The target is an adenine methyltransferase.

Target sequence: MKQLAYMPKSKKQEHLTPDLIFDLIKEHWNISKEEFYDPCPPGTPFRAPIFFNGLYGDWKNLNYVNSPFEKEILQAFVKKAVEQFIENGFRSVLLCPTKTDQDWFHDFILANNFEILWIRKRLKFKGNKHHATDTHFLVMIE

Starting minibinder sequence: SKEEELLRIAKRLRRKHVAIMGKQREAAARKDREELKEVRKEIKELKKEFKEYLKELKEAGAPKYKIRFNEFIIKHYKRAVKKAKRLYDEAQ

Folding the sequences together gives this model.
């Protein structure tokens, strides 16, 4: 797997999930934060050998994914989530920016009519000074 | 509508898939060879149901990107079938 040596336009490779996201997930899907496996935890080195990358190996039965939002990386995690469902029956909730112009949104999300929970507010990720410039959604890949 | 019907079918197949994969995991943990044989049959039948779903999508005039992705799903289902055979063969 190729890791990007330079990620122009992205100011952050990590964005820590605000607590309200897990409140929304609990309200909508009745899943507690503690039930999730996180294949892309904060600090994951995308330059390291593939064994340390969430795109490598099997996930778990129920997953929460907050990957870097760069197009190529996000698309890889969306594809991986679909592959994990097909091969193992593993379900995943992904946090995605609303980039409806990008191929992954059409090819993976809309093509399968996965359930989307649109987030009405601009998120403020933990550690960030300002609210995000994009809006976001949660999608259940199952 | 036809679109709503197709969505309902897809959701039913995906729920069935989750149930079958859960059954596989439990049977594999017990090395229950007879149950793994049955699960293998169920996985093969479910793959056929996904192929029929793809046929219905084509007949309904679904966009090419939707058709191509469902072809990708079926291609990946070959891996699920191979895994079912491996687990059956490994059970003593």
């Amino acid at each position: 797997m190729k890791q990007l040596a330079y990620m122009p336009k992205s100011k952050k490779q990590e964005h820590l999930t605000p607590d309200l996201i897990f409140d929304l997930i609990k309200e909508h899907w009745n899943i507690s934060k503690e039930e999730f496996y996180d294949p892309c935890p904060p600090g994951t080195p995308f330059r390291a050998p593939i064994f340390f990358n969430g795109l490598y190996g099997d996930w778990k039965n129920l997953n929460y994914v907050n990957s870097p939002f760069e197009k190529e990386i996000l698309q890889a995690f969306v594809k991986k989530a679909v592959e994990q469902f097909i091969e193992n029956g593993f379900r995943s909730v992904l946090l995605c920016p609303t980039k409806t112009d990008q191929d992954w949104f059409h090819d993976f999300i809309l093509a399968n009519n996965f359930e989307i929970l649109w987030i009405r507010k601009r998120l403020k990720f933990k550690g960030n000074k300002h609210h995000a410039t994009d809006t976001h959604f949660l999608v259940m890949i199952e | 509508s036809k679109e709503e019907e197709l969505l309902r079918i897809a959701k039913r197949l995906r729920r069935k898939h989750v149930a079958i994969m859960g059954k596989q995991r439990e049977a594999a943990a017990r090395k229950d060879r007879e149950e793994l044989k049955e699960v293998r049959k169920e996985i093969k039948e479910l793959k056929k149901e996904f192929k029929e779903y793809l046929k219905e999508l084509k007949e309904a005039g679904a966009p090419k990107y939707k058709i191509r992705f469902n072809e990708f799903i079926i291609k990946h289902y070959k891996r699920a079938v191979k895994k079912a055979k491996r687990l059956y063969d490994e059970a003593q």

All structures and outcomes here are computed, so better and worse describe predicted interfaces, not measured affinities.

The mutation p.Lys66Glu is predicted to weaken binding to the target sharply. In the starting design, Lys66 on the binder's third helix rests against target Ala111. With glutamate there, the binder has no reliably modeled placement. The charge reversal may be responsible, but the old contact does not explain so large a loss. The starting design remains the running best.

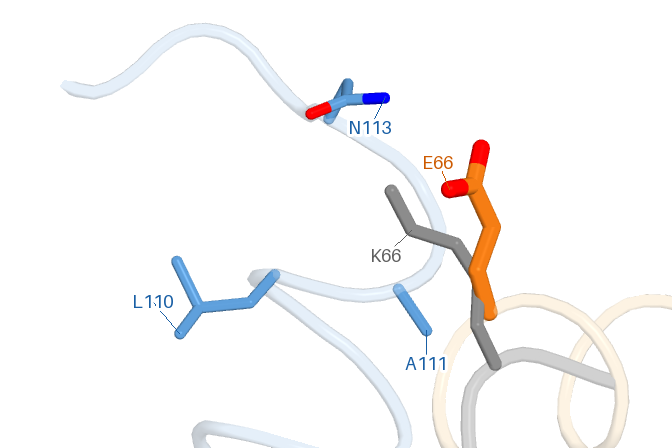
The p.Lys66Glu site near target Leu110, Ala111 and Asn113, with the old side chain gray, the new one orange and target residues blue. Throughout, dashed lines are the polar contacts of just the one model drawn; the text counts only contacts that most of the models share.

The modeled complex suggests that p.Arg30Lys/p.Phe69Gly tightens binding greatly. Position 30, on the binder's first helix, makes no lasting target contact with either residue. Phe69, on the third, lay against target Val82, Phe108, Ala111 and Asn112, whereas glycine only grazes Asp107 and Ala111. Elsewhere, binder Arg68 gains a salt bridge to target Asp107, Arg14 reaches target Phe114, and His76 hydrogen-bonds to target Glu83. Removing the ring may let the helices seat better, although the mutations are not separated here. Both are carried forward.

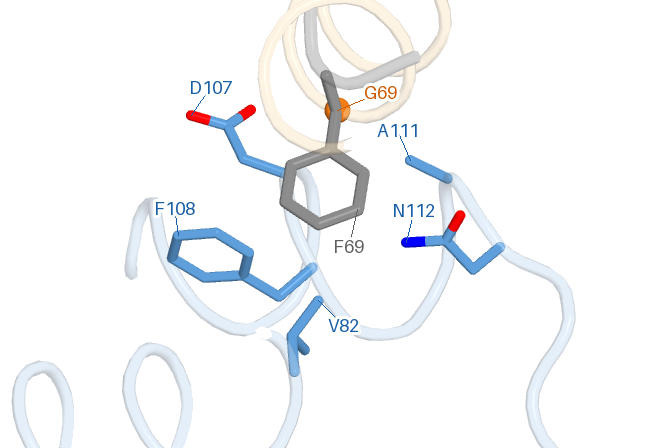
The p.Phe69Gly site with target Val82, Asp107, Phe108, Ala111 and Asn112.

The computed verdict on p.Ala19Gly is essentially unchanged binding. Neither residue at this first-helix position holds a contact with the target, so losing the methyl group presumably costs the interface little. The running best keeps alanine.

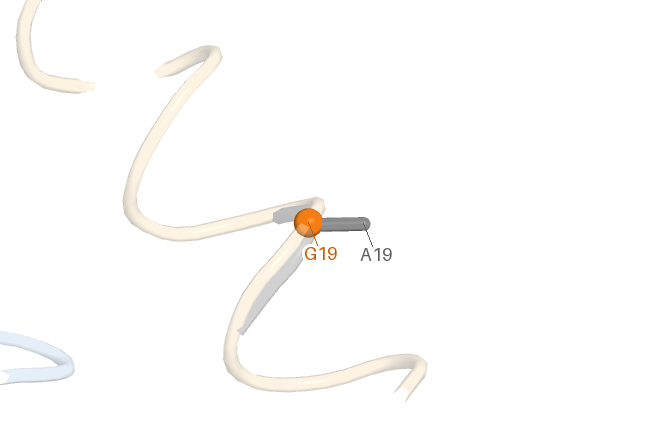
The p.Ala19Gly site, with no target residue close enough to draw.

Relative to the running best, p.His76Tyr/p.Tyr77Leu gives a much poorer predicted binder. Both original residues lean from the third helix onto target Ile86, and His76 also touches and hydrogen-bonds to target Glu83. The variant cannot be placed with confidence and is dropped. Tyrosine could crowd position 76, or leucine could fill position 77 poorly.

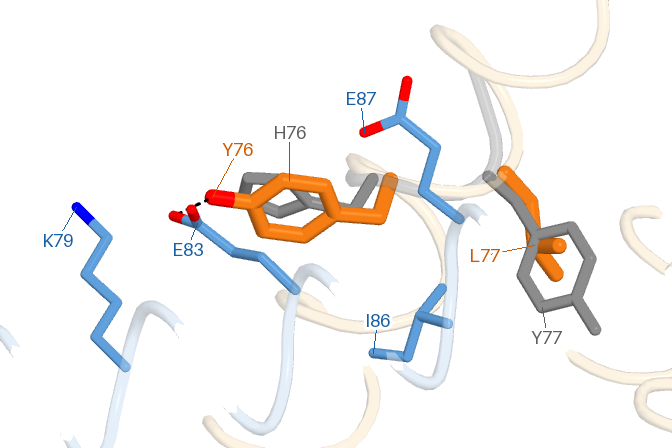
The p.His76Tyr/p.Tyr77Leu sites with target Lys79, Glu83, Ile86 and Glu87.

Following p.Tyr65Glu/p.Arg68Leu, the target is expected to be bound far worse than by the running best. Binder Tyr65 covered target His106, Leu110 and Ala111, while Arg68 paired with target Asp107. No dependable arrangement emerges for the variant, which is discarded. Putting an acid on a largely nonpolar patch and removing a salt bridge are both plausible causes.

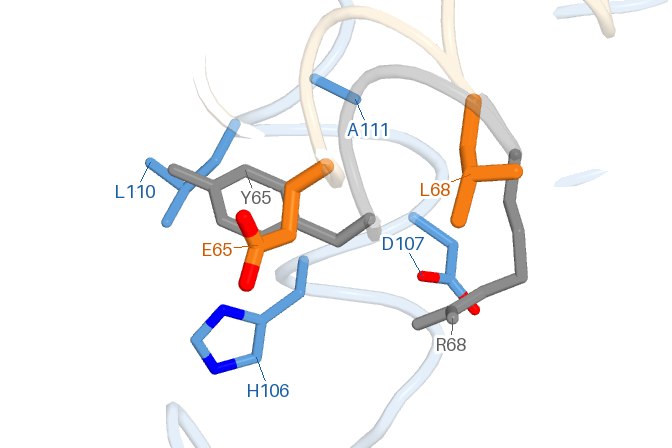
The p.Tyr65Glu/p.Arg68Leu sites with target His106, Asp107, Leu110 and Ala111.

The pair p.Met21Ser/p.Phe72Leu markedly weakens predicted binding. Met21, on the first helix, lay along target Asn88 and Gly89, which the short serine hardly reaches. Phe72, on the third, spanned target Lys79, Val82, Glu83 and Phe108, and leucine retains only Phe108. Several neighboring contacts also disappear. Smaller side chains probably leave both patches underfilled, and neither mutation is kept.

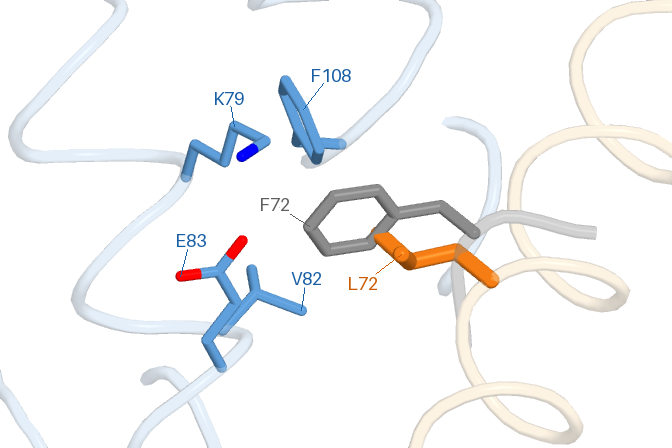
The p.Phe72Leu site with target Lys79, Val82, Glu83 and Phe108.

Modeling suggests that p.Arg79Met does not appreciably change binding. Methionine on the third helix still lies against target Glu87 but cannot form arginine's salt bridge, and binder His76 picks up a hydrogen bond to that glutamate. The charge pair therefore looks dispensable, though the running best retains Arg79.

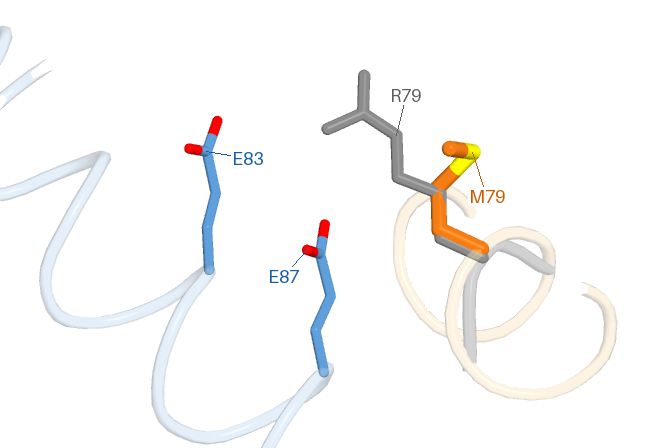
The p.Arg79Met site with target Glu83 and Glu87.

The predicted verdict on p.Ala10Gln is improved binding. Alanine on the first helix had no stable target contact. Glutamine reaches across to sit against target Asn112 and hydrogen-bond with Asn113 and the backbone of Ala111. Other contacts shift, with binder His76 trading its hydrogen bond from target Glu83 to Glu87. A long side chain with an amide tip seems well suited to this polar helix end. This variant becomes the running best.

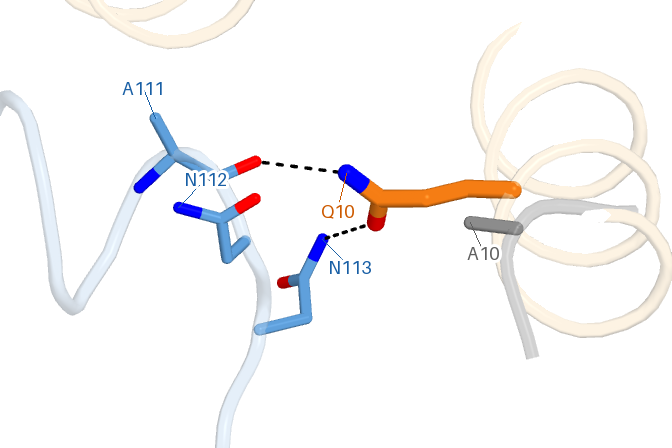
The p.Ala10Gln site with target Ala111, Asn112 and Asn113.

Against that new running best, p.Gly69Leu makes a much poorer binder in the model. Leucine fills in against target Phe108, Ala111 and Asn112, but binder Gln10 loses its hold on Ala111 and Asn112, and Tyr65 leaves target His106. Together with the earlier phenylalanine result, this suggests that bulk at position 69 props the surfaces apart. Added contact at one position can cost better contacts nearby. Glycine stays.

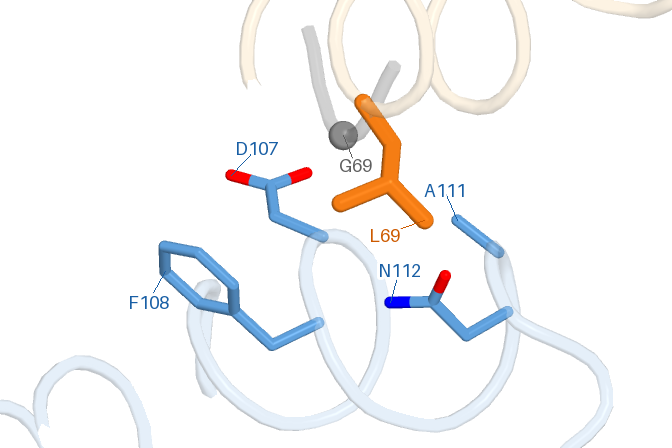
The p.Gly69Leu site with target Asp107, Phe108, Ala111 and Asn112.

Following p.Lys66Gln/p.Arg79Ile, the target should be bound about as well as before, according to the prediction. Binder position 66 only brushes target Ala111 with either residue. Isoleucine, like methionine earlier, stays against target Glu87 without the salt bridge. A neutral residue at 66 thus appears acceptable where an acid was not, though in a different background. Neither mutation is adopted.

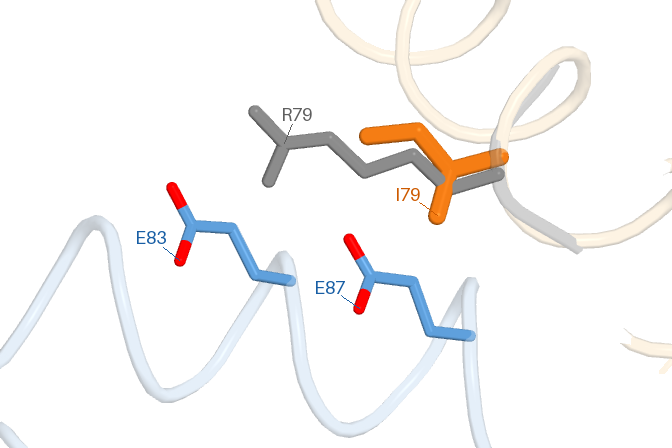
The p.Arg79Ile site with target Glu83 and Glu87.

The combination p.His17Tyr/p.Arg68Glu is predicted to weaken binding severely. His17, on the first helix, nestled against target Phe85 and Ile86 and hydrogen-bonded to the backbone of each, whereas tyrosine engages only Ile86. Glu68 puts a negative charge beside target Asp107, replacing attraction with likely repulsion. Either change could account for the loss, and both are set aside.

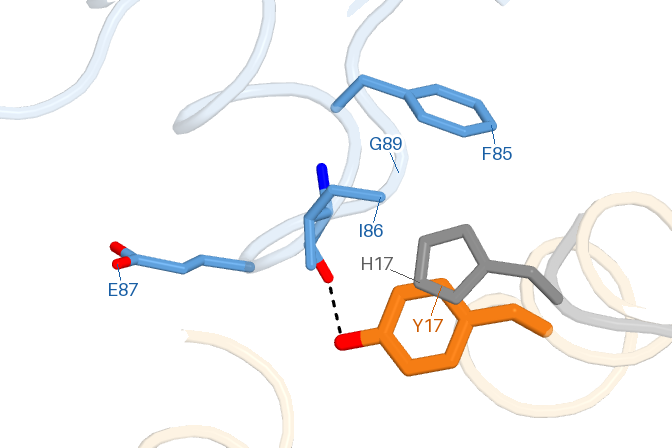
The p.His17Tyr site with target Phe85, Ile86, Glu87 and Gly89.

The modeled complex suggests that p.Phe72Leu alone loosens binding. The binder again keeps target Phe108 while losing Lys79 and Val82, and contacts gained elsewhere do not compensate. This isolates a cost at position 72, where the broad aromatic ring apparently covers a surface that leucine cannot. Phenylalanine is retained.

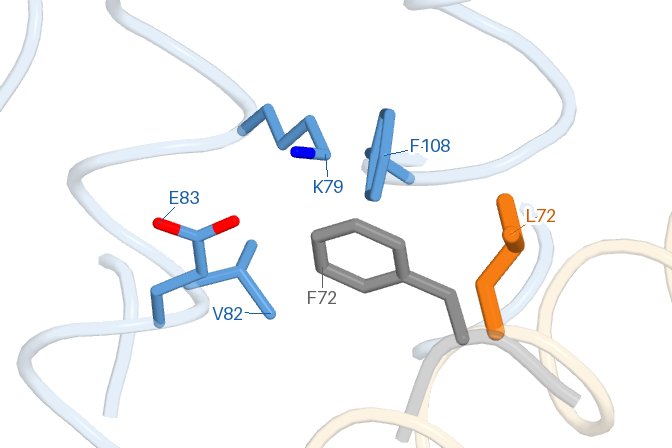
The p.Phe72Leu site with target Lys79, Val82, Glu83 and Phe108.

The computed verdict on p.Arg68Pro is reduced binding. Proline still touches target Asp107, but the salt bridge is gone. That fits the losses in the other variants that removed this positive charge, although proline may also disturb the binder's third helix. The running best keeps arginine.

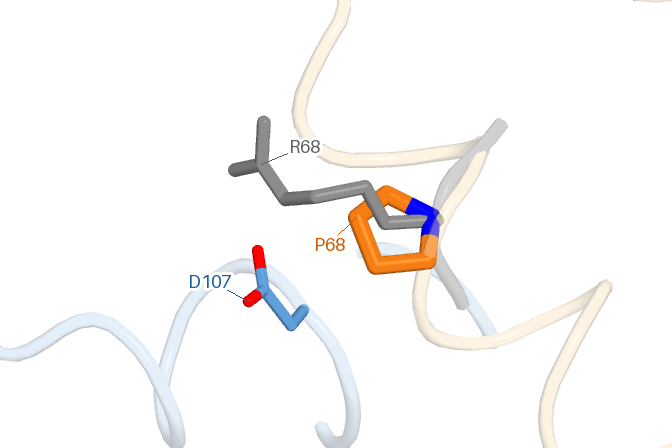
The p.Arg68Pro site with target Asp107.

Relative to the running best, p.Val18Leu/p.Lys83Val yields a roughly equivalent predicted binder. Leucine on the first helix maintains contact with target Phe85 and extends to Arg91. Valine on the third gives up lysine's hydrogen bond to target Asn88. The positions may both be tolerant, or a gain may offset a loss. The pair is not carried forward.

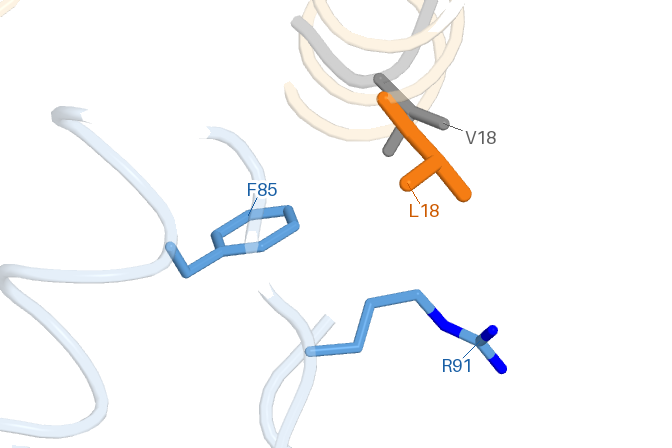
The p.Val18Leu site with target Phe85 and Arg91.

Following p.Met21Ser/p.Phe72Glu, the target is predicted to be bound much less well. Serine again falls short of target Asn88 and Gly89. Glutamate keeps only target Phe108 among the ring's partners and brings a charge to a mostly hydrophobic site. Both Ser21 variants fare worse than p.Phe72Leu alone, which hints that Met21 contributes, though it is never changed by itself. The running best stands.

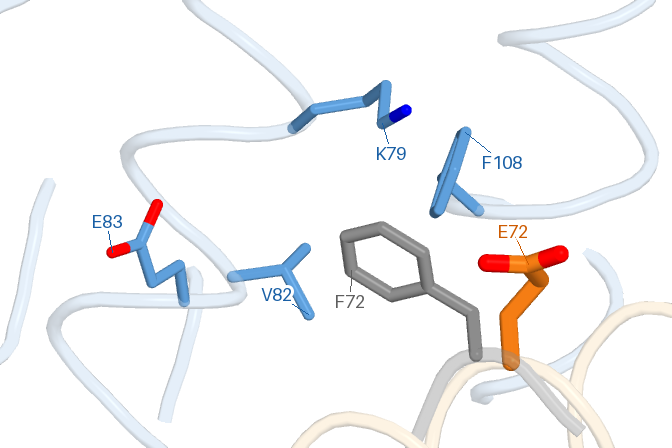
The p.Phe72Glu site with target Lys79, Val82, Glu83 and Phe108.

The pair p.Gln10Asn/p.Ile73Tyr greatly weakens modeled binding. Asparagine, one methylene shorter than glutamine, scarcely meets target Asn112 and Asn113 and loses the hydrogen bonds. Tyrosine on the third helix adds target Phe85 to isoleucine's contact with Ile86, while binder Arg14 loses target Phe114 and its bond to the Asn112 backbone. Insufficient reach at 10, crowding at 73, or both may be responsible. Neither mutation is retained.

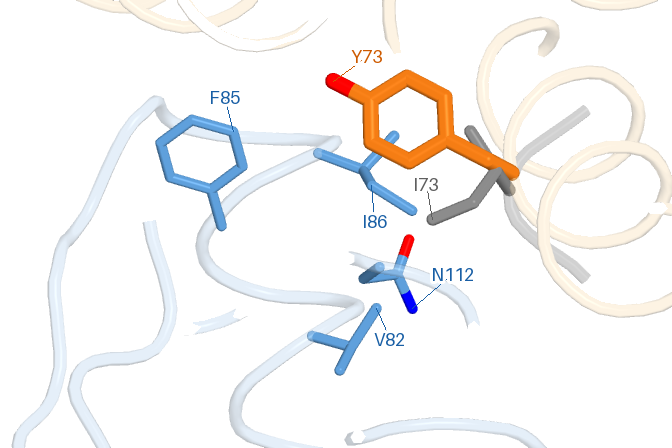
The p.Ile73Tyr site with target Val82, Phe85, Ile86 and Asn112.

The modeled complex suggests that p.Arg68Lys/p.Ile73Val leaves binding about the same. Lysine preserves the salt bridge to target Asp107, and valine still rests on target Ile86. What seems to matter is a positive charge at binder position 68 and a compact hydrophobic group at 73. The running best is unchanged.

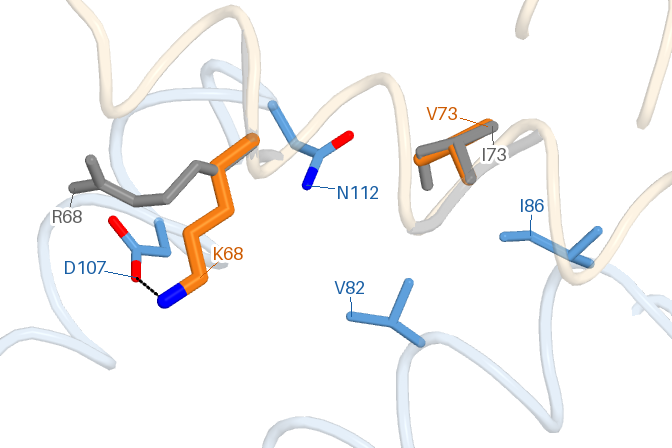
The p.Arg68Lys/p.Ile73Val sites with target Val82, Ile86, Asp107 and Asn112.

The predicted verdict on p.His76Gly is little change in binding. Glycine gives up histidine's packing against target Glu83 and Ile86 and its hydrogen bond to Glu87, while binder Phe72 and Arg79 take up contacts with Glu83. His76 therefore seems dispensable, so the earlier loss with p.His76Tyr/p.Tyr77Leu more likely reflects the added bulk or the removal of Tyr77. Histidine stays in the running best.

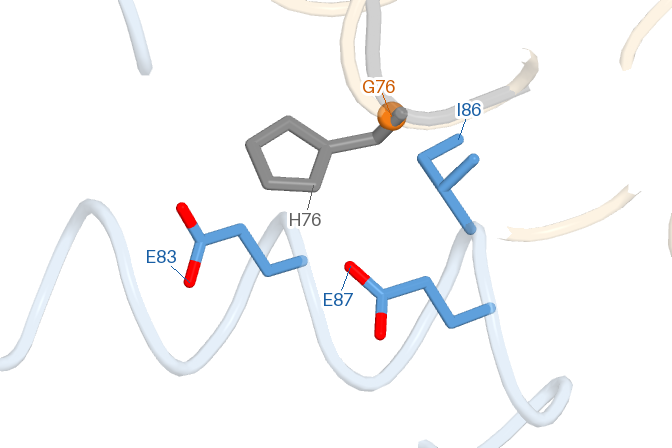
The p.His76Gly site with target Glu83, Ile86 and Glu87.

The best design overall carries p.Ala10Gln/p.Arg30Lys/p.Phe69Gly. It has a confidently modeled interface and is predicted to bind far better than the starting design.

Final sequence: SKEEELLRIQKRLRRKHVAIMGKQREAAAKKDREELKEVRKEIKELKKEFKEYLKELKEAGAPKYKIRGNEFIIKHYKRAVKKAKRLYDEAQ

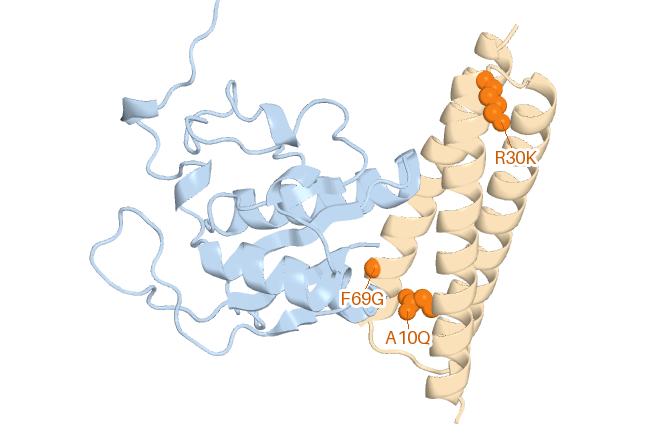
The final complex, with the target pale blue, the binder pale orange and side chains that differ from the start as orange spheres.

For this target, the predictions favor a binder whose first and third helices sit close against the surface. The clearest preferences are glycine at binder position 69, leaving room beside target Ala111; glutamine at 10, long enough to hydrogen-bond around target Ala111 to Asn113; phenylalanine at 72, covering target Lys79, Val82 and Phe108; and arginine or lysine at 68, opposite target Asp107.

With less certainty, since they change only in pairs, the predictions also favor keeping binder His17 at target Phe85 and Ile86, Met21 at Asn88 and Gly89, Tyr65 over His106, Leu110 and Ala111, and both Tyr77 and a compact hydrophobic residue at 73 against Ile86. Binder Arg14 is well connected to the target but untested. Binder positions 19 and 79 tolerate the replacements tried, 76 tolerates glycine, and 18 and 83 tolerate a joint change.

The predictions disfavor bulk at binder position 69, glutamate at 66, proline at 68 and a smaller side chain at 72. The paired variants also counsel against acids at 65, 68 and 72, shortening 10 or 21, and tyrosine at 17, 73 or 76.